# Designing a nanobody against a fungal NAD-binding domain protein

The target is a 3-hydroxyacyl-CoA dehydrogenase NAD binding domain-containing protein from leotiomyceta, possibly just one domain of it.

Target sequence: MSMIKTVGIVGTGVIGASWTGLFLARGLRVVVSDPASGSGQKLDKYLKTIWPDLKKIGLAPGASLDNYQFVGASLKDHYSKVDFVQEVSLTVSIF

Starting nanobody, numbered sequentially: QVQLVESGGGLVQPGGSLRLSCAASGSISSLNVRGWYRQAPGKQRELVAHIAGGLSPDYADSVKGRFTISRDNAKNTVYLQMNSLKPEDTAVYYCNEQSILDALLSNLGRKAYGSWGQGTQVTVSS

In silico complex, binder last:
Amino acid sequence: MSMIKTVGIVGTGVIGASWTGLFLARGLRVVVSDPASGSGQKLDKYLKTIWPDLKKIGLAPGASLDNYQFVGASLKDHYSKVDFVQEVSLTVSIF
Amino acid sequence: QVQLVESGGGLVQPGGSLRLSCAASGSISSLNVRGWYRQAPGKQRELVAHIAGGLSPDYADSVKGRFTISRDNAKNTVYLQMNSLKPEDTAVYYCNEQSILDALLSNLGRKAYGSWGQGTQVTVSS
């Protein structure tokens, strides 16, 4: 029986950061990459800002902001510990 | 109950510039995602850019390097600076405000969620 425990996220824009927050709230570990300069610092601040609101909707056992790791530009060296990669797409069709 | 008011649209020559503004009335949430969408005649409404908190903005590939989204928190206003405009940028531009959950649902191809402005026409024509 396979259970997802660690998720890889590529990209720290609005969508990627939002997925990171939601997966953390569900008690998962999250490994995050983004090649853009300063993206790790921006992500950390954003997650701290939204965490109180995520608490209001409910946290899974073991959920913590300490469960994410920003690994720099690529997930390449971390694939062995990641169960699932969530890719981020900006294209949204509406209606 | 947020109300959004767009301004700054108009008629412009190819290669020209416009700056759109979206003023919001009502309270701002830290979960708030602010964005610009556009809809050309006969086309589906598409995301142009969005921004939240201090995160790097997201842009559609078709506008990267030409458009810049920015936010003035004191004025509760979001801007879209549009440079090097092309005829294919002709559309009604809508600003939008939604929660982070709603933004994820919108990105998955679901309904357009949140609050919307009435739209401002941008026409790029020689």

The site spans a helical stretch from target V14 to L22, another from K42 to I57, and the loops at T12–G13 and T91–F95. At the start, binder H50 and D58 sit by target V14, binder L55 meets A17 and Y46, and binder L104 lies against I15, S18 and W19.

All structures and outcomes here are computed, and none has been checked experimentally. Each variant is built on the working design, the best so far, and replaces it only by doing better.

## 1. S29P/N107D

Should S29P/N107D be adopted, the target is predicted to be held more weakly. Binder S29 in CDR1 only grazes target D53, while N107 in CDR3 rests on I15. The variant has no reliable pose. A charge beside isoleucine could be costly, but so could a proline constraining CDR1.

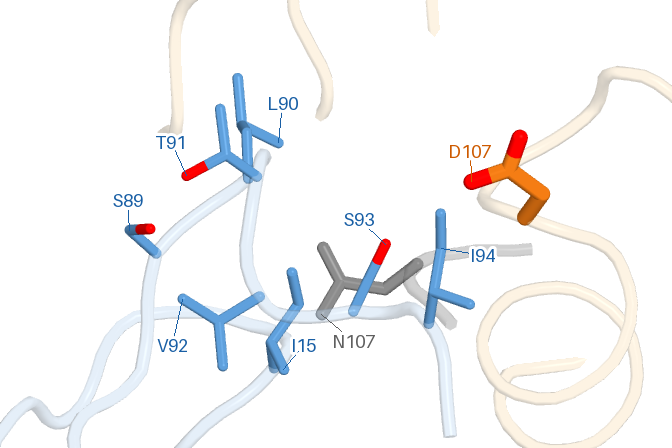
N107D near target I15 and S89–I94, with the old side chain gray, the new one orange and target residues blue. Only one of the repeated predictions is pictured each time, with dashes for its possible hydrogen bonds; the text goes by what most predictions agree on, which may be fewer bonds.

## 2. I100N/L101Y

The CDR3 mutant I100N/L101Y is classed as affinity-enhancing in the prediction. Binder I100 brushes target S18, Y46 and I50, and L101 has no consistent partner. Afterwards N100 packs on I50, and Y101 lies across D53, K56 and I57, a mixed surface that plausibly suits a ring with a polar tip.

The pose shifts: binder L104 gains D53 and I57, L105 gains I57, and A52 leaves V14. Both mutations enter the working design.

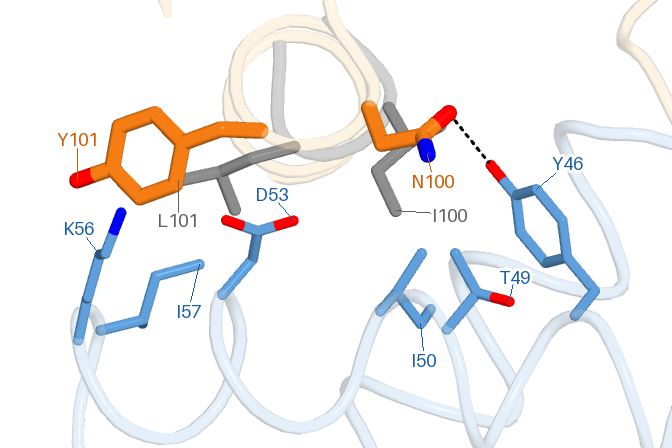
I100N/L101Y by target I50, D53, K56 and I57, with the old binder overlaid on the new pose.

## 3. A103M/N107T

With A103M/N107T, predicted target binding is enhanced. Binder A103 has no steady contact, and M103 only skims target V14, I15 and S18. N107, which by now hydrogen-bonds to the I15 backbone and touches W19, gives way to a threonine nestled against S18, W19 and L22. Its methyl group may suit this greasy patch, though the mutations share the credit.

Binder A52 also regains V14. Both mutations are carried forward.

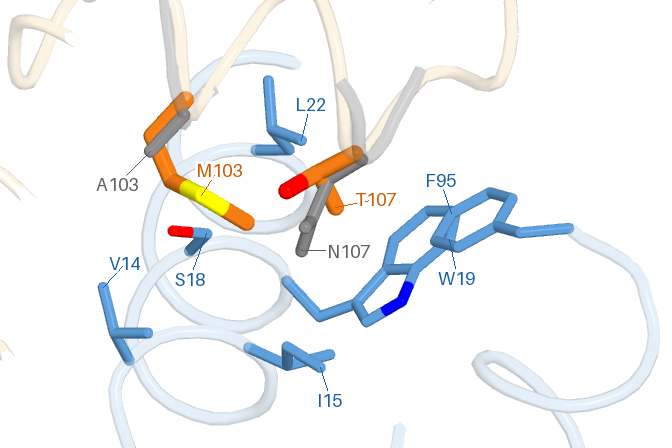
N107T/A103M among target V14, I15, S18, W19 and L22.

## 4. G54P/S56P

If G54P/S56P is adopted, the predicted hold on the target weakens. In CDR2, binder position 54 goes from grazing target K42 to packing on it. Position 56 stays marginal, brushing T12, G13 and V14 instead of G13, V14 and A36. These contacts don't explain the loss; two prolines so close together may overconstrain the loop.

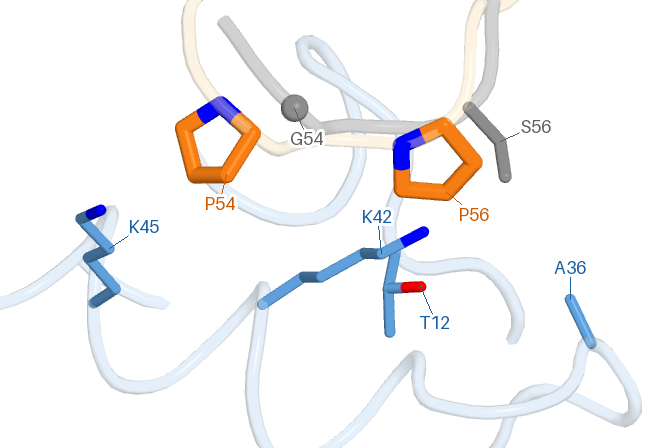
S56P/G54P near target T12, A36, K42 and K45.

## 5. L55F/T107A

L55F/T107A comes out as strongly affinity-reducing in the model. Binder L55 sits between target V14, K42 and Y46; phenylalanine keeps V14 and Y46 and adds G13 and A17, but drops K42. A107 retains W19 while losing S18 and L22, as might be expected of a shorter side chain. Binder N100 also loses the hydrogen bond it makes to Y46 in the working design.

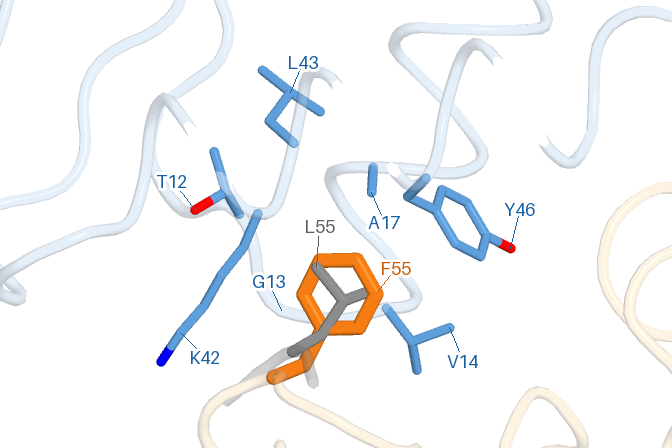
L55F among target G13, V14, A17, K42 and Y46.

## 6. L31N/L104Y

For L31N/L104Y, computed binding is greatly diminished. Binder position 31 touches target T49 either way. L104 bridges both helices through S18, L22, D53, L54 and I57. Tyrosine keeps L22, L54 and I57 and hydrogen-bonds to R26, but the pose moves.

Binder H50 loses I15, Y101 loses D53, and N100 switches its hydrogen bond from Y46 to D53. The ring seems too large for leucine's place, and the new contacts apparently don't compensate.

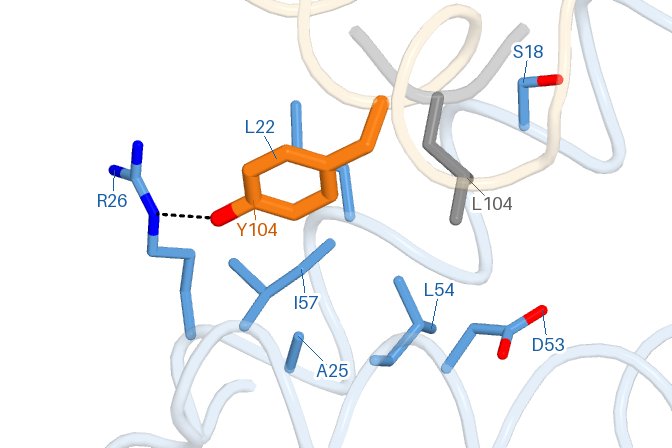
L104Y near target L22, R26, L54 and I57.

## 7. S56D/N100D

Should S56D/N100D be adopted, a far weaker grip is expected. Binder S56 is peripheral, whereas N100 packs on target Y46 and I50 and hydrogen-bonds to Y46. No dependable pose emerges. Aspartate keeps asparagine's shape but puts a charge near I50 and the acidic D53, which may be part of the trouble.

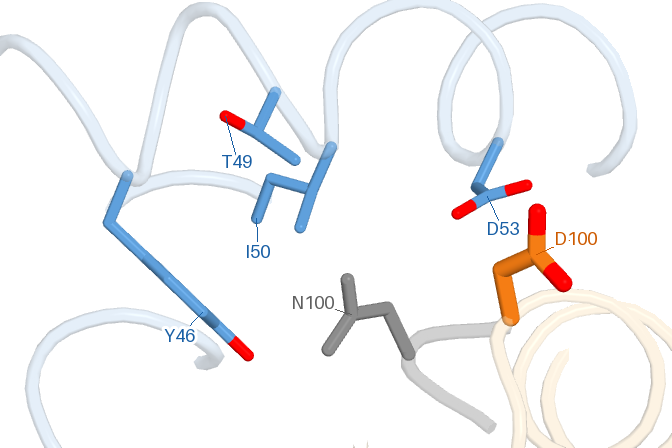
N100D by target Y46, I50 and D53, with the variant overlaid on the earlier pose.

## 8. L55I/N100F/L105W

The model places L55I/N100F/L105W among the strongly affinity-reducing mutants. It alters the binder's contacts with target V14, K42 and Y46 (from L55), Y46 and I50 (N100), and I57 (L105), and the resulting placement is uncertain. Phenylalanine cannot make N100's hydrogen bond, but the branched isoleucine or bulky tryptophan could equally be responsible.

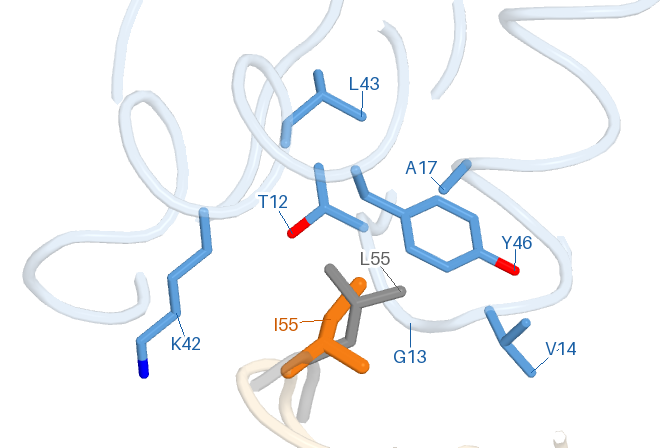
L55I near target V14, K42 and Y46, with the variant overlaid on the earlier pose.

## 9. D58E/Y101N/L108M

With D58E/Y101N/L108M, modelled binding falls sharply. Binder D58 hydrogen-bonds to the backbone of target V14 and I15, probably capping the exposed NH groups at the start of that helix. Glutamate keeps the charge but may overreach. The variant also removes Y101's ring from D53, K56 and I57 and changes L108, which touches L22. With no trustworthy pose, these effects can't be separated.

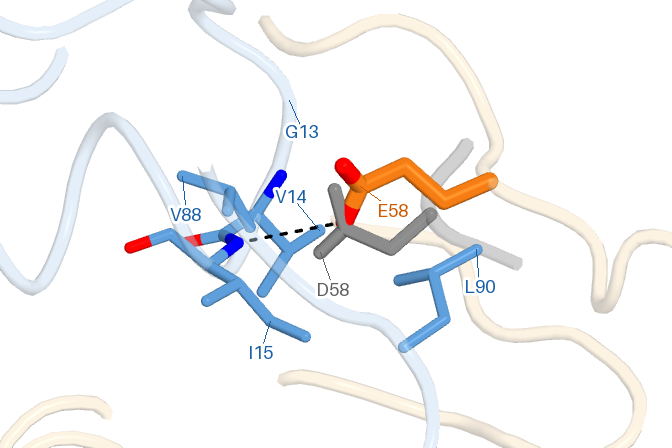
D58E beside target G13, V14 and I15.

## 10. S56P/N100I

Adopting S56P/N100I is predicted to loosen the hold greatly. Binder P56 packs on target K42, where serine only brushed G13, V14 and A36. I100 leaves Y46 and I50 for S18 and L22 as the pose shifts.

CDR1 gains hydrogen bonds to D53, but binder L55 loses K42 and D58 loses I15. Asparagine at 100 may help set the binder's orientation, although the proline confounds that reading.

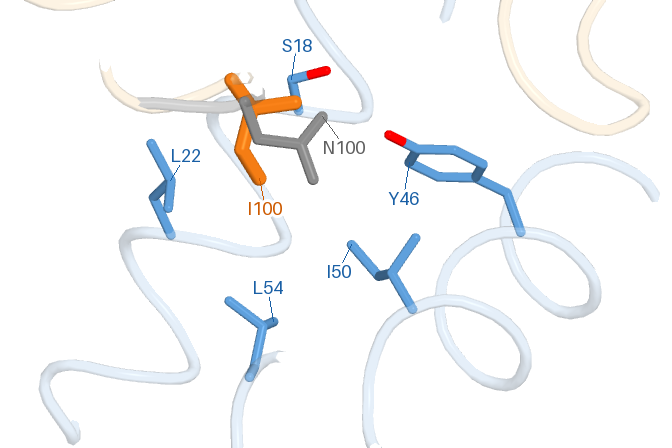
N100I among target S18, L22, Y46 and I50, with the old binder overlaid on the new pose.

## 11. D58G/Y101F

D58G/Y101F is classed as strongly affinity-reducing by prediction. Glycine at binder position 58 makes no lasting contact, so the bonds to the target V14 and I15 backbone disappear. F101, lacking the hydroxyl, keeps I57 but trades D53 and K56 for the greasier L22 and L54.

In the shifted pose, binder L104 loses D53 and L54, and N100 loses I50. Both of the removed polar groups may help keep the binder aligned.

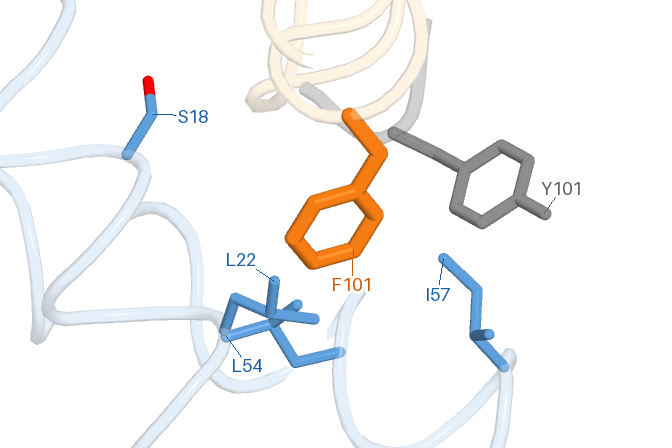
Y101F near target L22, L54 and I57, with the old binder overlaid on the new pose.

## 12. N100I/Y101L/M103A

For N100I/Y101L/M103A, expected binding is much diminished. These reversions remove the binder's amide beside target Y46, its ring on D53, K56 and I57, and its light touch near S18. What remains is the starting sequence plus N107T, and it has no convincing pose. Threonine's usefulness therefore seems to depend on the rest of CDR3.

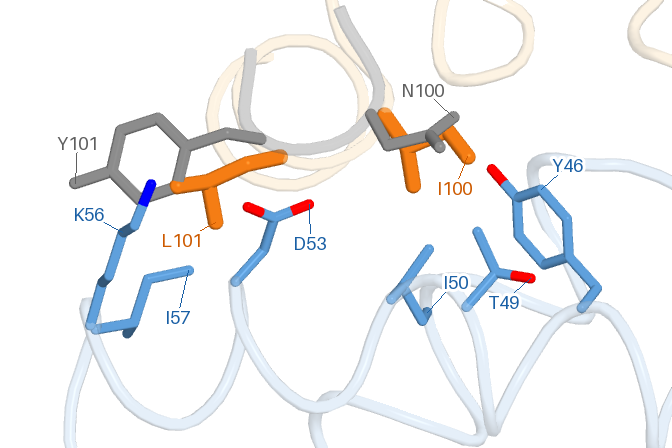
N100I/Y101L by target Y46, I50, D53, K56 and I57, with the variant overlaid on the earlier pose.

## 13. D58F/G109V

Should D58F/G109V be adopted, the model expects the target to be held far more weakly. Phenylalanine cannot replace binder D58's hydrogen bonds to target V14 and I15. G109 has no regular partner, though valine could restrict the CDR3 backbone. No reliable pose results. Longer, absent and aromatic side chains at 58 have now all fared badly, always alongside other mutations.

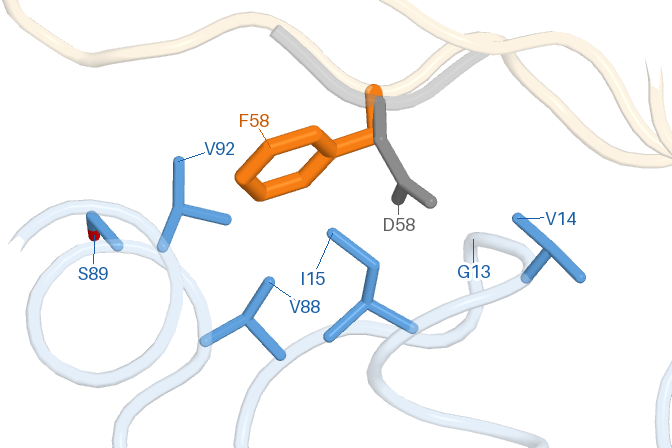
D58F by target G13, V14 and I15, with the variant overlaid on the earlier pose.

## 14. V33Y/L104Y

The computed verdict on V33Y/L104Y is strongly affinity-reducing. Binder V33 touches target V14, and L104 fits between L22, L54 and I57. With tyrosine at both positions, the model cannot place the binder with confidence. Crowding is a reasonable guess and agrees with variant 6.

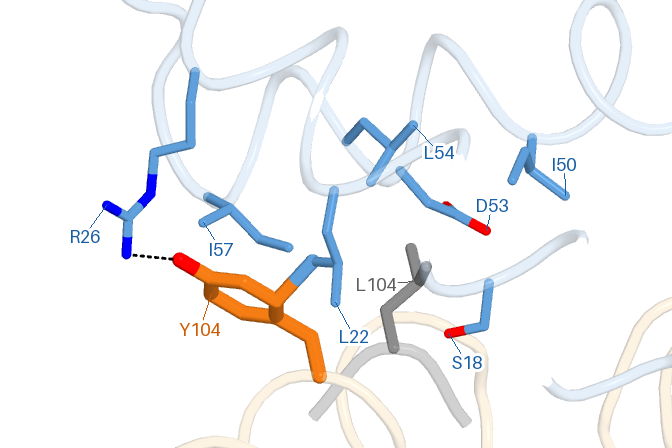
L104Y among target L22, R26, L54 and I57.

## 15. L55F/N100I/T107A

With L55F/N100I/T107A, predicted binding drops steeply. This repeats variant 5's changes near target V14 and W19 and also replaces binder N100 beside Y46 and I50. Variant 5 still has a defined pose and this one does not, which again suggests that asparagine helps position CDR3.

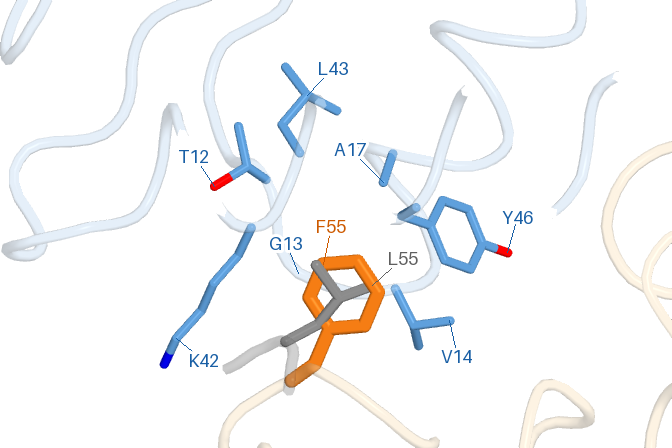
L55F near target V14, A17, K42 and Y46.

## 16. A52S/T107G

If A52S/T107G is adopted, a much weaker hold is predicted. Binder position 52 packs on target V14 as either alanine or serine. G107 gives up S18, W19 and L22 and merely grazes I94. The pose shifts, with binder H50 losing I15 and L104 losing D53 and L54. As with alanine, too little side chain at 107 probably leaves that patch uncovered.

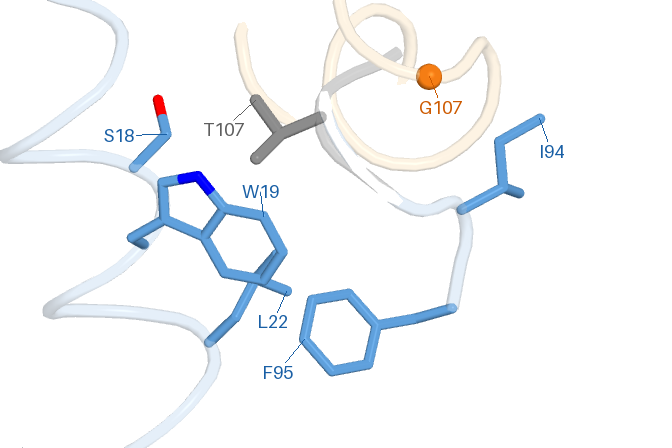
T107G near target S18, W19, L22 and I94.

## 17. G53L/G54P/M103N

G53L/G54P/M103N is affinity-enhancing according to the model. Binder L53 just reaches target Y46, where glycine had no steady contact. P54 packs on K42, K45 and Y46, whereas G54 only skimmed K42. In CDR3, N103 turns methionine's faint contacts into a hydrogen bond to S18.

Binder L55 gains A17, L104 gains I50 and K111 gains F95, while V33 and A52 leave V14. G54P also appears in variant 4, so its value may depend on its neighbors. All three mutations join the working design.

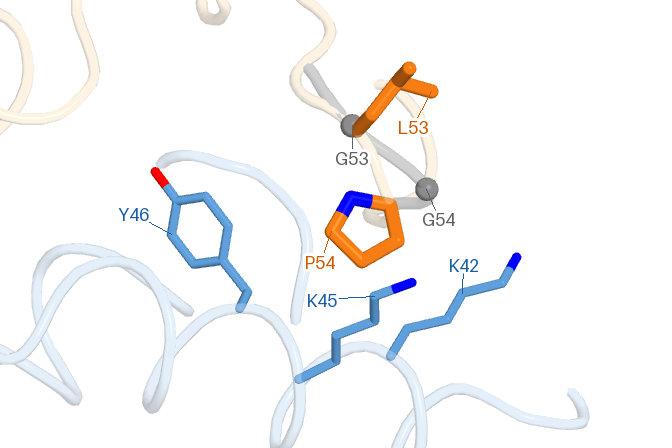
G54P/G53L by target K42, K45 and Y46.

## 18. N32D/P54M/Y101R

For N32D/P54M/Y101R, predicted binding is diminished. Binder position 32 loses its slight touch on target Y46. M54 keeps K45 and Y46 but exchanges K42 for T49. R101 contacts only D53, giving up tyrosine's K56 and I57, and binder K111 loses F95. An opposite charge near D53 apparently doesn't make up for the lost packing.

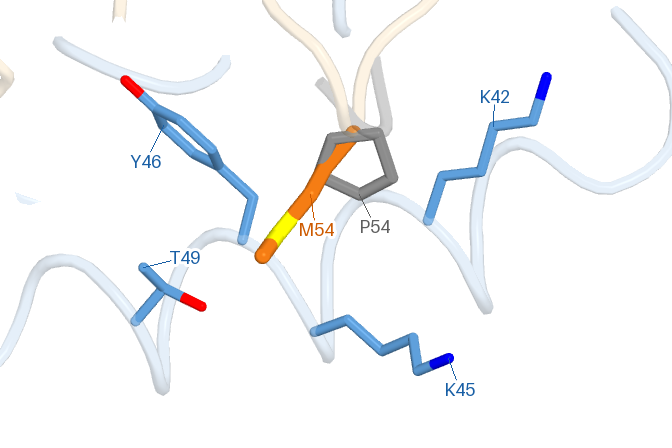
P54M by target K42, K45, Y46 and T49.

## The resulting design

Variant 17 is the best overall. It carries G53L/G54P/I100N/L101Y/A103N/N107T, has a confidently modelled interface, and is predicted to bind far better than the starting nanobody.

Final sequence: QVQLVESGGGLVQPGGSLRLSCAASGSISSLNVRGWYRQAPGKQRELVAHIALPLSPDYADSVKGRFTISRDNAKNTVYLQMNSLKPEDTAVYYCNEQSNYDNLLSTLGRKAYGSWGQGTQVTVSS

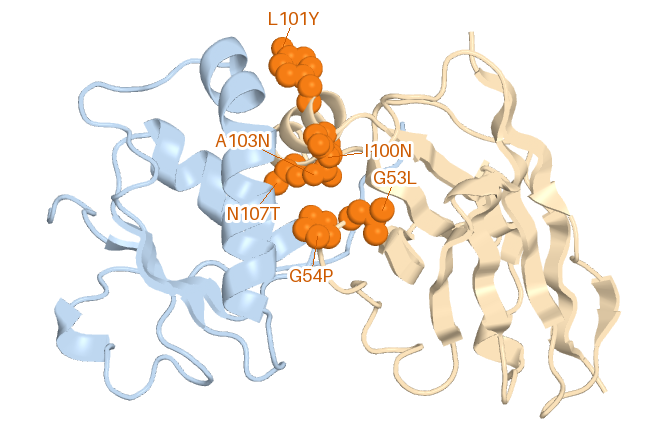
The final complex, with the target pale blue, the binder pale orange and side chains that differ from the start as orange spheres.

## What this target wants

Since every variant combines mutations, preferences at single positions are inferences. In CDR2, the predictions favor aspartate at binder position 58 to meet the backbone of target V14 and I15, with H50 packed alongside. They also favor leucine at 55 between V14, A17, K42 and Y46, and proline at 54 against K42, K45 and Y46, with serine kept at 56.

In CDR3, they favor a neutral amide at 100 by target Y46 and I50, tyrosine at 101 across D53, K56 and I57, and asparagine at 103 to bond with S18. Leucine at 104 bridges the helices, supported by binder L105 on I57 and L108 on L22. Threonine at 107 covers S18, W19 and L22. At the edge, binder Q44 meets target I94, and K111 and W116 meet F95.

The predictions argue against replacing binder D58 or Y101, putting aromatic rings at 55 or 104, making 100 acidic or hydrophobic, placing proline at 56, or shrinking 107 to alanine or glycine.